Client: Which surface does this antibody Fv cover?

Consultant: Several strands and adjoining loops of the chloroplast ATP synthase epsilon chain from Emiliania huxleyi. All structures and outcomes here are computed predictions, unverified by measurement.

Client: The target is: MSLNVRVITPDRIVWDANAEELILPSSTGQLGILTDHAPLLTALDIGVMRLKTGGNWISFVLMEGFAEVEDNKITILCNGAEEGASIDASTAQAALEKVTLLVDEAATKKEKIEATIELRKAKARLQAVA

The starting design is: VH: QVQLQESGPGLVKPSETLSLTCTVSGFSVRNSMLHWVRQAPGKGLEWLGVILANLFALYNTPFTSRLTISVDTSKNQFSLKLSSVTAADTAVYYCARLSFDLTLHWGQGTLVTVSS VL: EIVLTQSPDFQSVTPKEKVTITCRASQSVKKYLHWYQQKPDQSPKLLIKHASESVSGIPSRFSGSGSGTDFTLTINSLEAEDAATYYCQQIYEKPITFGQGTKLEIK

Predicted complex (target, then binder):
């Protein structure tokens, strides 16, 4: 049995292939999808999506977006998507350290919010290469 | 059923801002990928840009300095503003939604004429 | 940006004839190419999606083929109502681009 998974950002089609299982960073928590899942529309948080295909797991870092599940078709619309295999682990670690400092040093509420978003992205990028 | 309808002034003076609204039904703008396309009289189709809900917009390169696409979730509408218009901006303007099968569902189009 | 080049720009055709329109992309768009029909004062109407997939409500005389960079729309037995302008469109990456159009007239 398989799922049809599409990951679409405003600028491109990032992924369009079948999968056996899908784990989404839903706004309410980690959400697992197998075949014959009930219809669902959920918001996605910045985090790691994991997709099983050909017996192997592939990771994606997703920015904010939405997922729709219907009839074994999963459409993911997000404002950014990056495959975990393309991420350099040492660069991701360095980015996490830098952005953690930015959160600590933020002087305004706007700066804190912006830095916190970057921290969540950096954590997800490091998680995706583990 | 998905429906989109463009509305706005049919005549805009040069140097002013062209402003259009797309009213939709059968889906929510807050979780959709939404497009604007135009067609000058007797010419081909030109993609203007896309917005993902109220999260991110991407504009075609010639329009990056003049174009704004925005979403009004409370009215289930999205809009286009194109500043500093000239006669070259005279066109039929279409709104559209990216469907699940990766095709566009188009509105009916509205003609905007830029003239003094 | 991906340029789509259609051929021919214009064709005058007798009813019942087979018509072939080509679309060539400057780089691969895989299967993500659509064909539209547009009549005067109307919005574009989707004919063929994903290079070769049929669309509900479209007569079976319309078919598409190709992948990658070379695509063809075929009308197997032209009818008078098929006089229109035809566009290919890629949706593989942004900016979304369209071919320059092919205008078909009936002799």
């Amino acid at each position: 049995m398989s799922l049809n998974v599409r990951v679409i950002t405003p600028d491109r089609i990032v992924w369009d292939a079948n999968a056996e299982e899908l784990i989404l960073p839903s706004s309410t928590g980690q959400l697992g999808i197998l075949t014959d899942h009930a219809p669902l529309l959920t918001a996605l948080d910045i985090g790691v999506m994991r997709l099983k295909t050909g017996g192997n797991w592939i990771s994606f870092v997703l920015m904010e977006g939405f997922a729709e599940v219907e009839d074994n078709k999963i459409t993911i619309l997000c404002n950014g998507a990056e495959e975990g295999a393309s991420i350099d682990a040492s660069t991701a670690q360095a980015a996490l350290e830098k952005v953690t400092l930015l959160v600590d040093e933020a002087a305004t509420k706007k700066e804190k919010i912006e830095a916190t978003i970057e921290l969540r992205k950096a954590k997800a990028r490091l998680q995706a290469v583990a | 059923q998905v429906q989109l309808q463009e509305s706005g002034p049919g005549l805009v003076k040069p140097s002013e801002t062209l402003s259009l609204t797309c009213t939709v039904s059968g889906f929510s703008v807050r979780n959709s990928m939404l497009h604007w396309v135009r067609q000058a009289p007797g010419k081909g189709l030109e993609w203007l840009g896309v917005i993902l809900a109220n999260l991110f917009a991407l504009y075609n390169t010639p329009f990056t300095s003049r174009l704004t696409i925005s979403v009004d979730t409370s009215k289930n509408q999205f809009s286009l503003k194109l500043s500093s218009v000239t006669a070259a901006d005279t066109a039929v303007y279409y709104c559209a939604r990216l469907s699940f099968d990766l095709t566009l569902h188009w509105g009916q189009g509205t003609l905007v004429t830029v003239s003094s | 940006e991906i340029v789509l080049t259609q051929s021919p720009d214009f064709q005058s055709v007798t009813p019942k004839e087979k018509v072939t329109i080509t679309c060539r992309a400057s780089q691969s768009v895989k299967k993500y190419l659509h064909w539209y029909q547009q009549k005067p004062d109307q919005s574009p109407k989707l004919l063929i999606k994903h290079a070769s997939e049929s669309v509900s409500g479209i007569p079976s005389r319309f078919s598409g083929s190709g992948s990658g960079t070379d695509f063809t729309l075929t009308i197997n037995s032209l009818e008078a109502e098929d006089a229109a302008t035809y566009y290919c469109q890629q949706i593989y990456e942004k900016p979304i681009t369209f071919g320059q159009g092919t205008k078909l007239e009936i002799k």

Consultant: Numbering is sequential along each chain. Binder residues are marked VH or VL; the rest are the target's. Each round mutates the parent, the best design so far.

Client: Is VH S32V favourable for binding?

Consultant: No, it is predicted to be unfavourable. Neither side chain keeps contact with the target, but VH M33 loses P10, and VH L52 loses C78 and N79. The branched valine may shift the loop, and contacts gained elsewhere don't compensate.

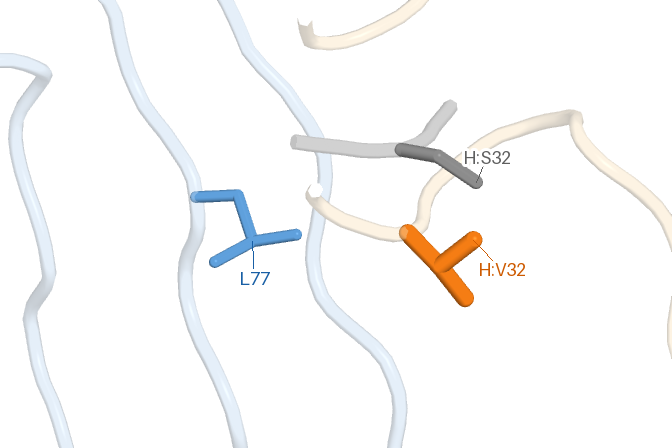
VH S32V with target L77; close-ups show old side chains in gray, new ones in orange and target residues in blue. Throughout, dashed lines are the polar contacts of just the one model drawn; the description keeps to bonds found in a majority of the models.

Client: Does VH M33G with VH F56V improve recognition?

Consultant: No, predicted recognition is far worse, with no reliable placement on the target. Both original residues rest on P10, the methionine also reaching L77 and the phenylalanine N79. Shrinking them probably removes nonpolar packing, though neither mutation can be blamed alone.

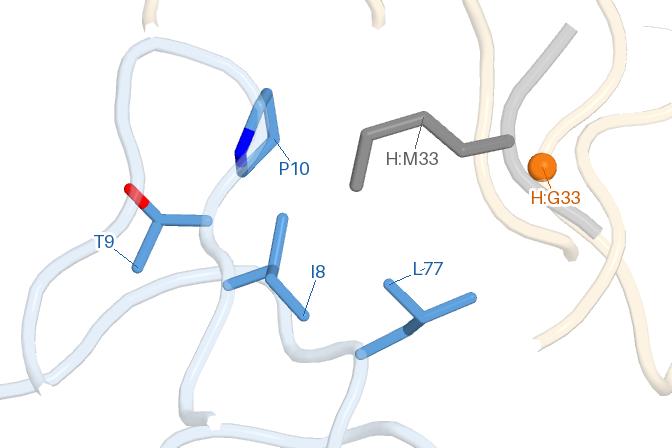
VH M33G with target I8, T9, P10 and L77.

Client: With VH R30S and VH N31Y, is binding stronger or weaker?

Consultant: Stronger, as modelled, and this becomes the parent. VH position 30 only grazes F66 either way. VH N31 lies against F66, whereas the tyrosine spans L41, A43 and F66, a nonpolar patch suited to a ring. VH L52 and VH F100 also gain F66, while VH A53 loses it. The tyrosine offers a plausible explanation, but the round doesn't separate the two mutations.

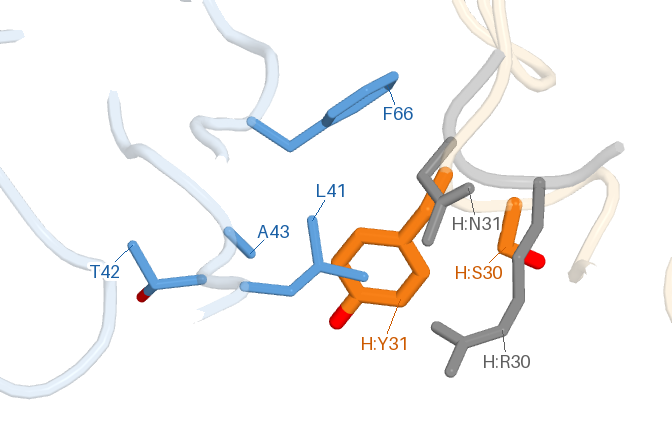
VH N31Y and VH R30S with target L41, T42, A43 and F66.

Client: Is VH L55W plus VH F100N favourable?

Consultant: No, unfavourable in the prediction. The tryptophan keeps E64 and adds G65 and F66. The asparagine gives up the phenylalanine's packing against F66, E68 and T75, and its backbone hydrogen bond moves from T75 to R6. Losing that ring may outweigh the additions, although the tryptophan could also hurt.

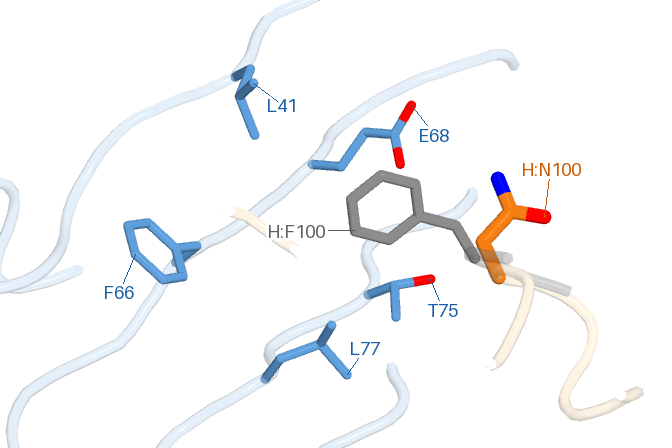
VH F100N with target F66, E68, T75 and L77.

Client: Does VH S32G improve recognition?

Consultant: No, it is expected to worsen. Both residues just brush F66, but VH Y31 loses A43. Glycine may make the loop too flexible.

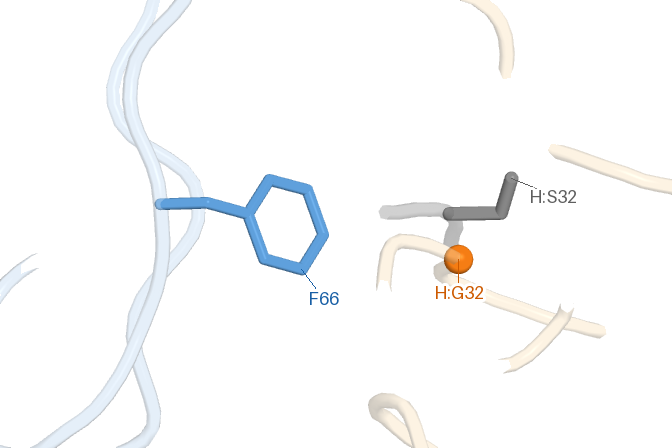
VH S32G with target F66.

Client: Stronger or weaker for VH L52V?

Consultant: Far weaker, by prediction. The leucine nestles among P10, F66, L77, C78 and N79; with valine, no dependable complex emerges. It is probably too short to fill that space.

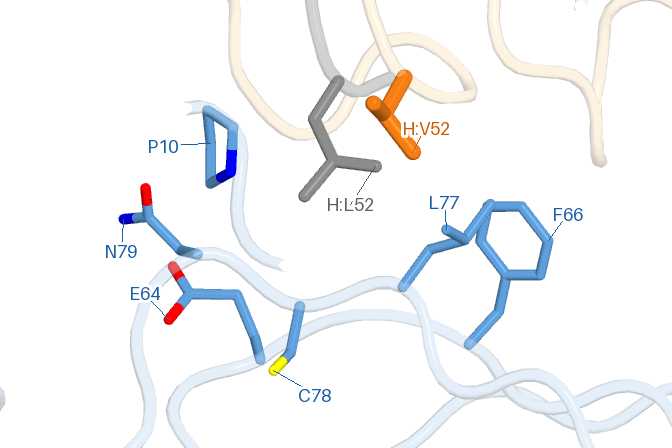
VH L52V with target P10, F66, L77, C78 and N79.

Client: Would VH L52Y be favourable?

Consultant: No, it is computed to be highly unfavourable, again without a trustworthy placement. A bulky, rigid ring probably crowds the site. Together with valine, it suggests that leucine's size and shape both matter.

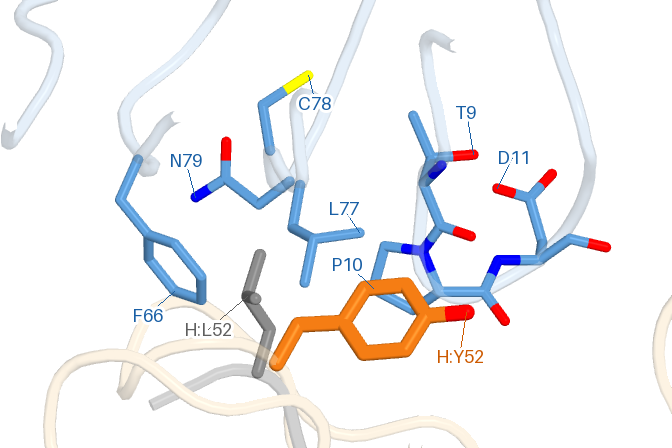
VH L52Y laid onto the parent's pose, with target P10, F66, L77 and N79.

Client: Do VH L55E and VH L102P improve recognition?

Consultant: No, modelled recognition worsens greatly, and the binding position becomes uncertain. The glutamate puts a negative charge where leucine touches E64. The proline replaces a leucine lying against R6 and I8, and constrains the backbone. Repulsion, loop distortion or both could be responsible.

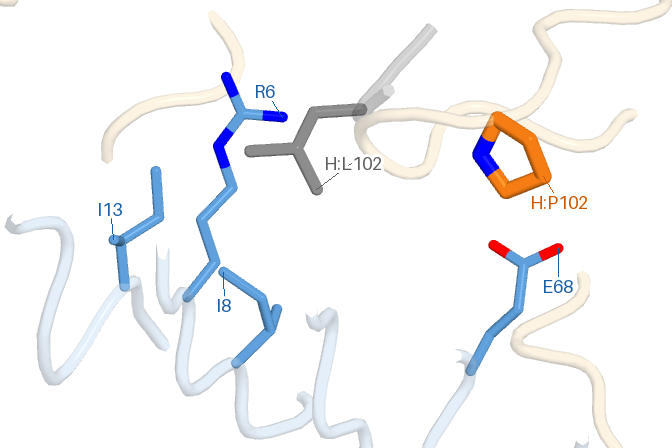
VH L102P laid onto the parent's pose, with target R6, I8, I13 and E68.

Client: Is VH M33Y stronger or weaker?

Consultant: Much weaker in the model, with no convincing fit. The flexible methionine lies among I8, P10 and L77, a nonpolar site that may not accept a broad ring with a polar tip.

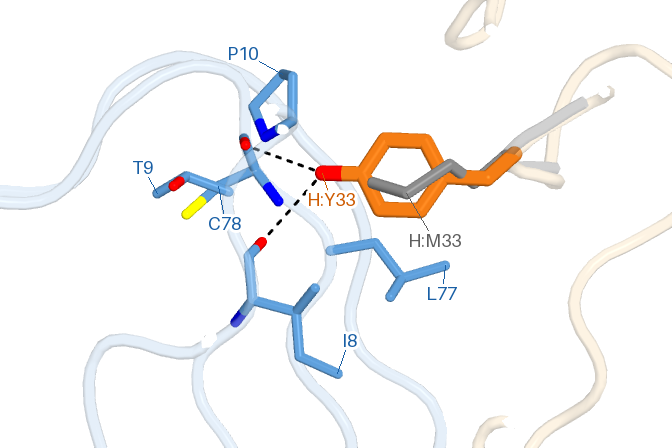
VH M33Y with target I8, P10, L77 and C78.

Client: Is VH S32D a favourable change?

Consultant: No, the prediction is strongly unfavourable and gives no settled complex. Serine hardly meets F66, so lost contact explains little. A charge may be poorly tolerated within this loop.

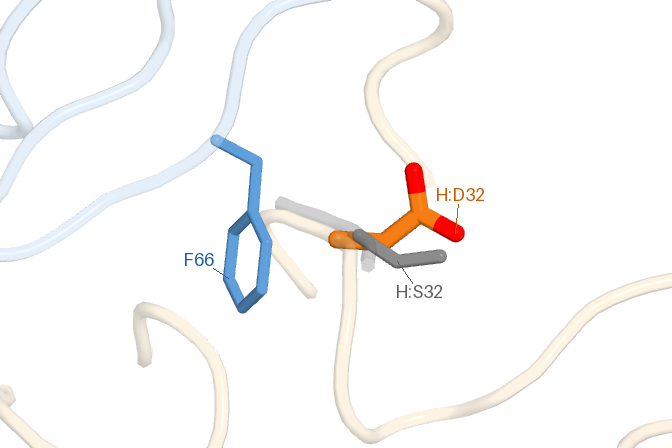
VH S32D with target F66.

Client: Does VH S32A give better recognition?

Consultant: No, predicted recognition is about unchanged, so serine stays. Alanine skims F66 just as serine does, suggesting that small size matters more than the hydroxyl.

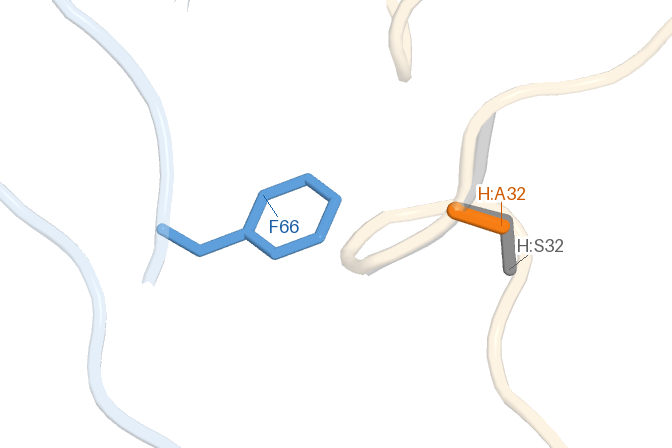
VH S32A with target F66.

Client: Which word fits VH Y31F, stronger or weaker?

Consultant: Neither; computed binding is about equal, and tyrosine stays. Phenylalanine keeps L41 and F66 but not A43, so the ring appears to do most of the work.

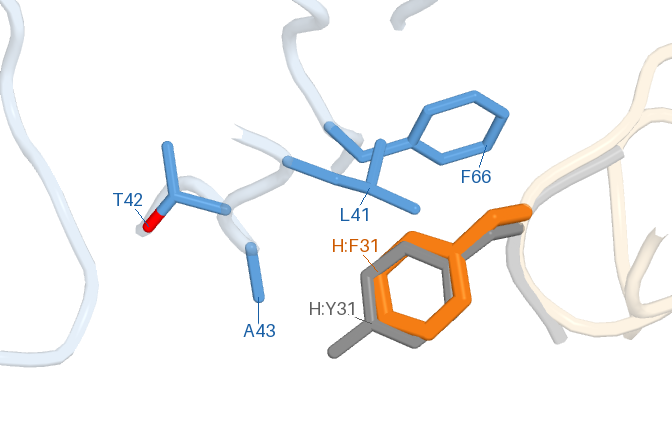
VH Y31F with target L41, T42, A43 and F66.

Client: Is VH S32F favourable?

Consultant: No, it is modelled as very unfavourable. Serine's faint touch on F66 gives way to no lasting contact. VH M33 and VH L52 both lose P10, and VH Y31 loses A43. The bulk probably displaces its neighbours, and new contacts from VL Y92 to I13 and VL E93 to R12 don't make up for it.

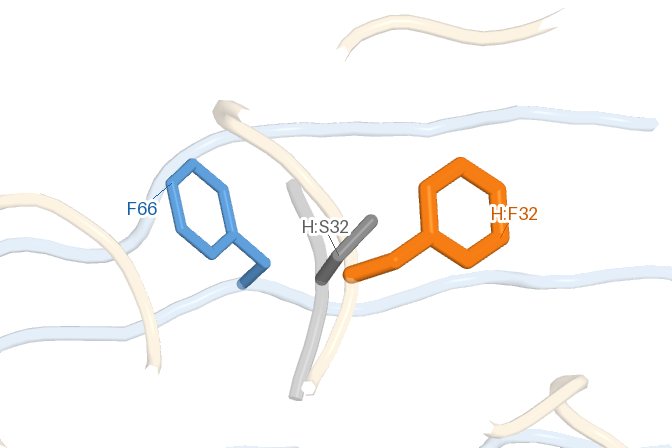
VH S32F with target F66.

Client: Does VH F56K improve recognition?

Consultant: Yes, predicted recognition improves, making this the parent. Lysine touches P10 and N79 as phenylalanine does, so its contacts don't explain the gain. Its charge may suit the nearby acidic D11, though no salt bridge appears. VL K31 also no longer sits near the like-charged R6, but that happens with VH Y31F too, without benefit.

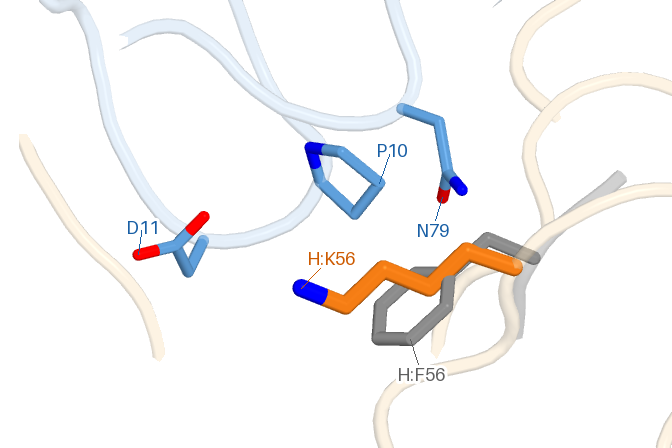
VH F56K with target P10, D11 and N79.

Client: Stronger or weaker with VH L55G?

Consultant: Neither; expected binding is about the same, and leucine stays. Glycine gives up the contact with E64, which therefore seems to contribute little.

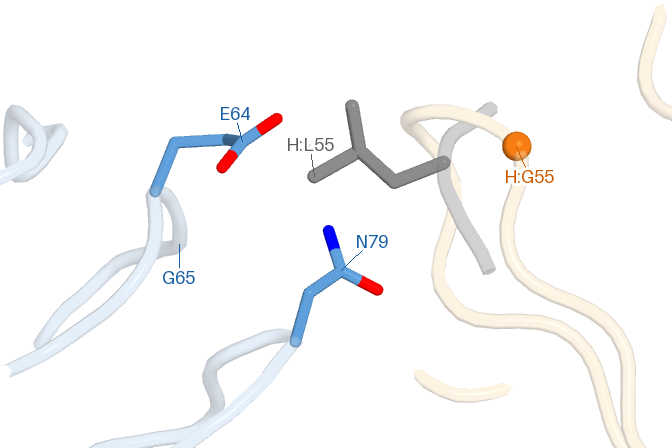
VH L55G with target E64, G65 and N79.

Client: Would VL K94A be favourable?

Consultant: Yes, it is predicted to be favourable and is carried forward. Alanine loses lysine's packing against P10 and the hydrogen bond to that residue's backbone, but keeps both the packing and the backbone-to-backbone hydrogen bond with D11. No new contact explains the gain. Perhaps confining a long, charged side chain costs more than its contacts repay.

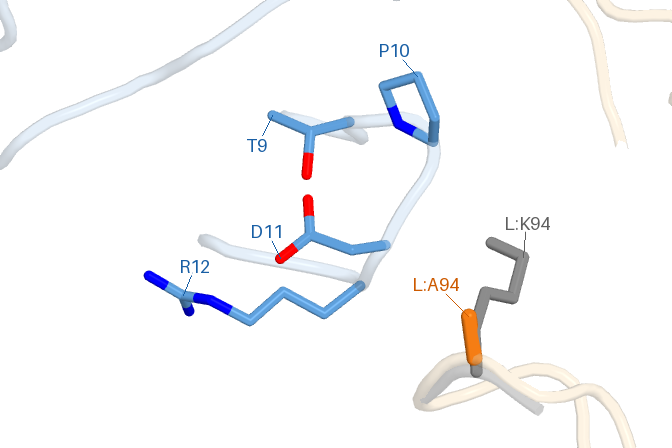
VL K94A with target T9, P10, D11 and R12.

Client: Does VH L58K improve recognition?

Consultant: No, modelled recognition is essentially unaffected, so the parent stands. Lysine keeps P10 and trades packing against D11 for a salt bridge with it. The cost of drawing both charges out of water may cancel their attraction.

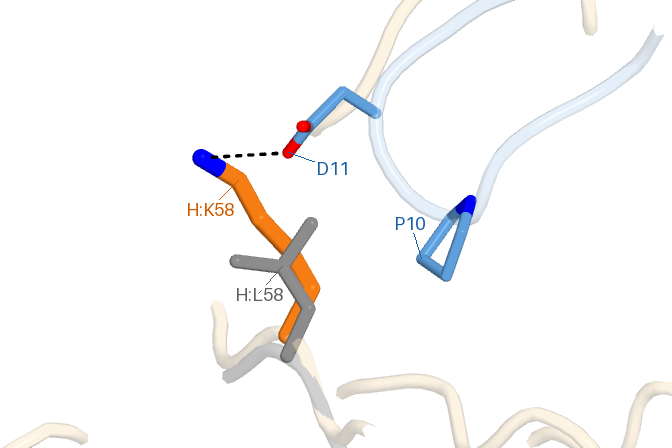
VH L58K with target P10 and D11.

Client: Which design is best overall?

Consultant: The one with VH R30S, VH N31Y, VH F56K and VL K94A. It is predicted to bind far better than the start, with a confidently modelled interface: VH: QVQLQESGPGLVKPSETLSLTCTVSGFSVSYSMLHWVRQAPGKGLEWLGVILANLKALYNTPFTSRLTISVDTSKNQFSLKLSSVTAADTAVYYCARLSFDLTLHWGQGTLVTVSS VL: EIVLTQSPDFQSVTPKEKVTITCRASQSVKKYLHWYQQKPDQSPKLLIKHASESVSGIPSRFSGSGSGTDFTLTINSLEAEDAATYYCQQIYEAPITFGQGTKLEIK

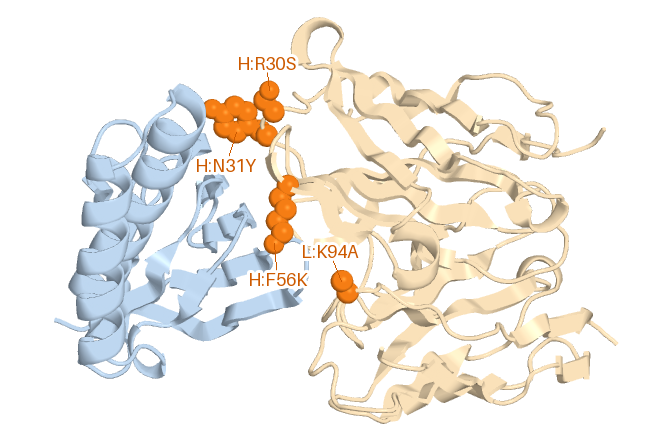
The final complex, with the target pale blue, the binder pale orange and side chains that differ from the start as orange spheres.

Client: What does this target want from a binder?

Consultant: The predictions favour closely fitted nonpolar side chains: methionine at VH 33 against I8, P10 and L77, leucine at VH 52 against F66 and L77 through N79, and an aromatic ring at VH 31 over L41 and F66. VH F100, against F66, E68 and T75, and VH L102, against R6 and I8, also seem worth keeping, though each is mutated only as part of a pair. VL adds backbone hydrogen bonds to D11 and I13, and polar contacts with D16.

Around that core, they favour lysine at VH 56, alanine at VL 94 and serine or alanine at VH 32, while VH 55 tolerates glycine and VH 58 lysine. They disfavour shrinking or enlarging VH L52, tyrosine at VH 33, and glycine or a branched, bulky or acidic residue at VH 32.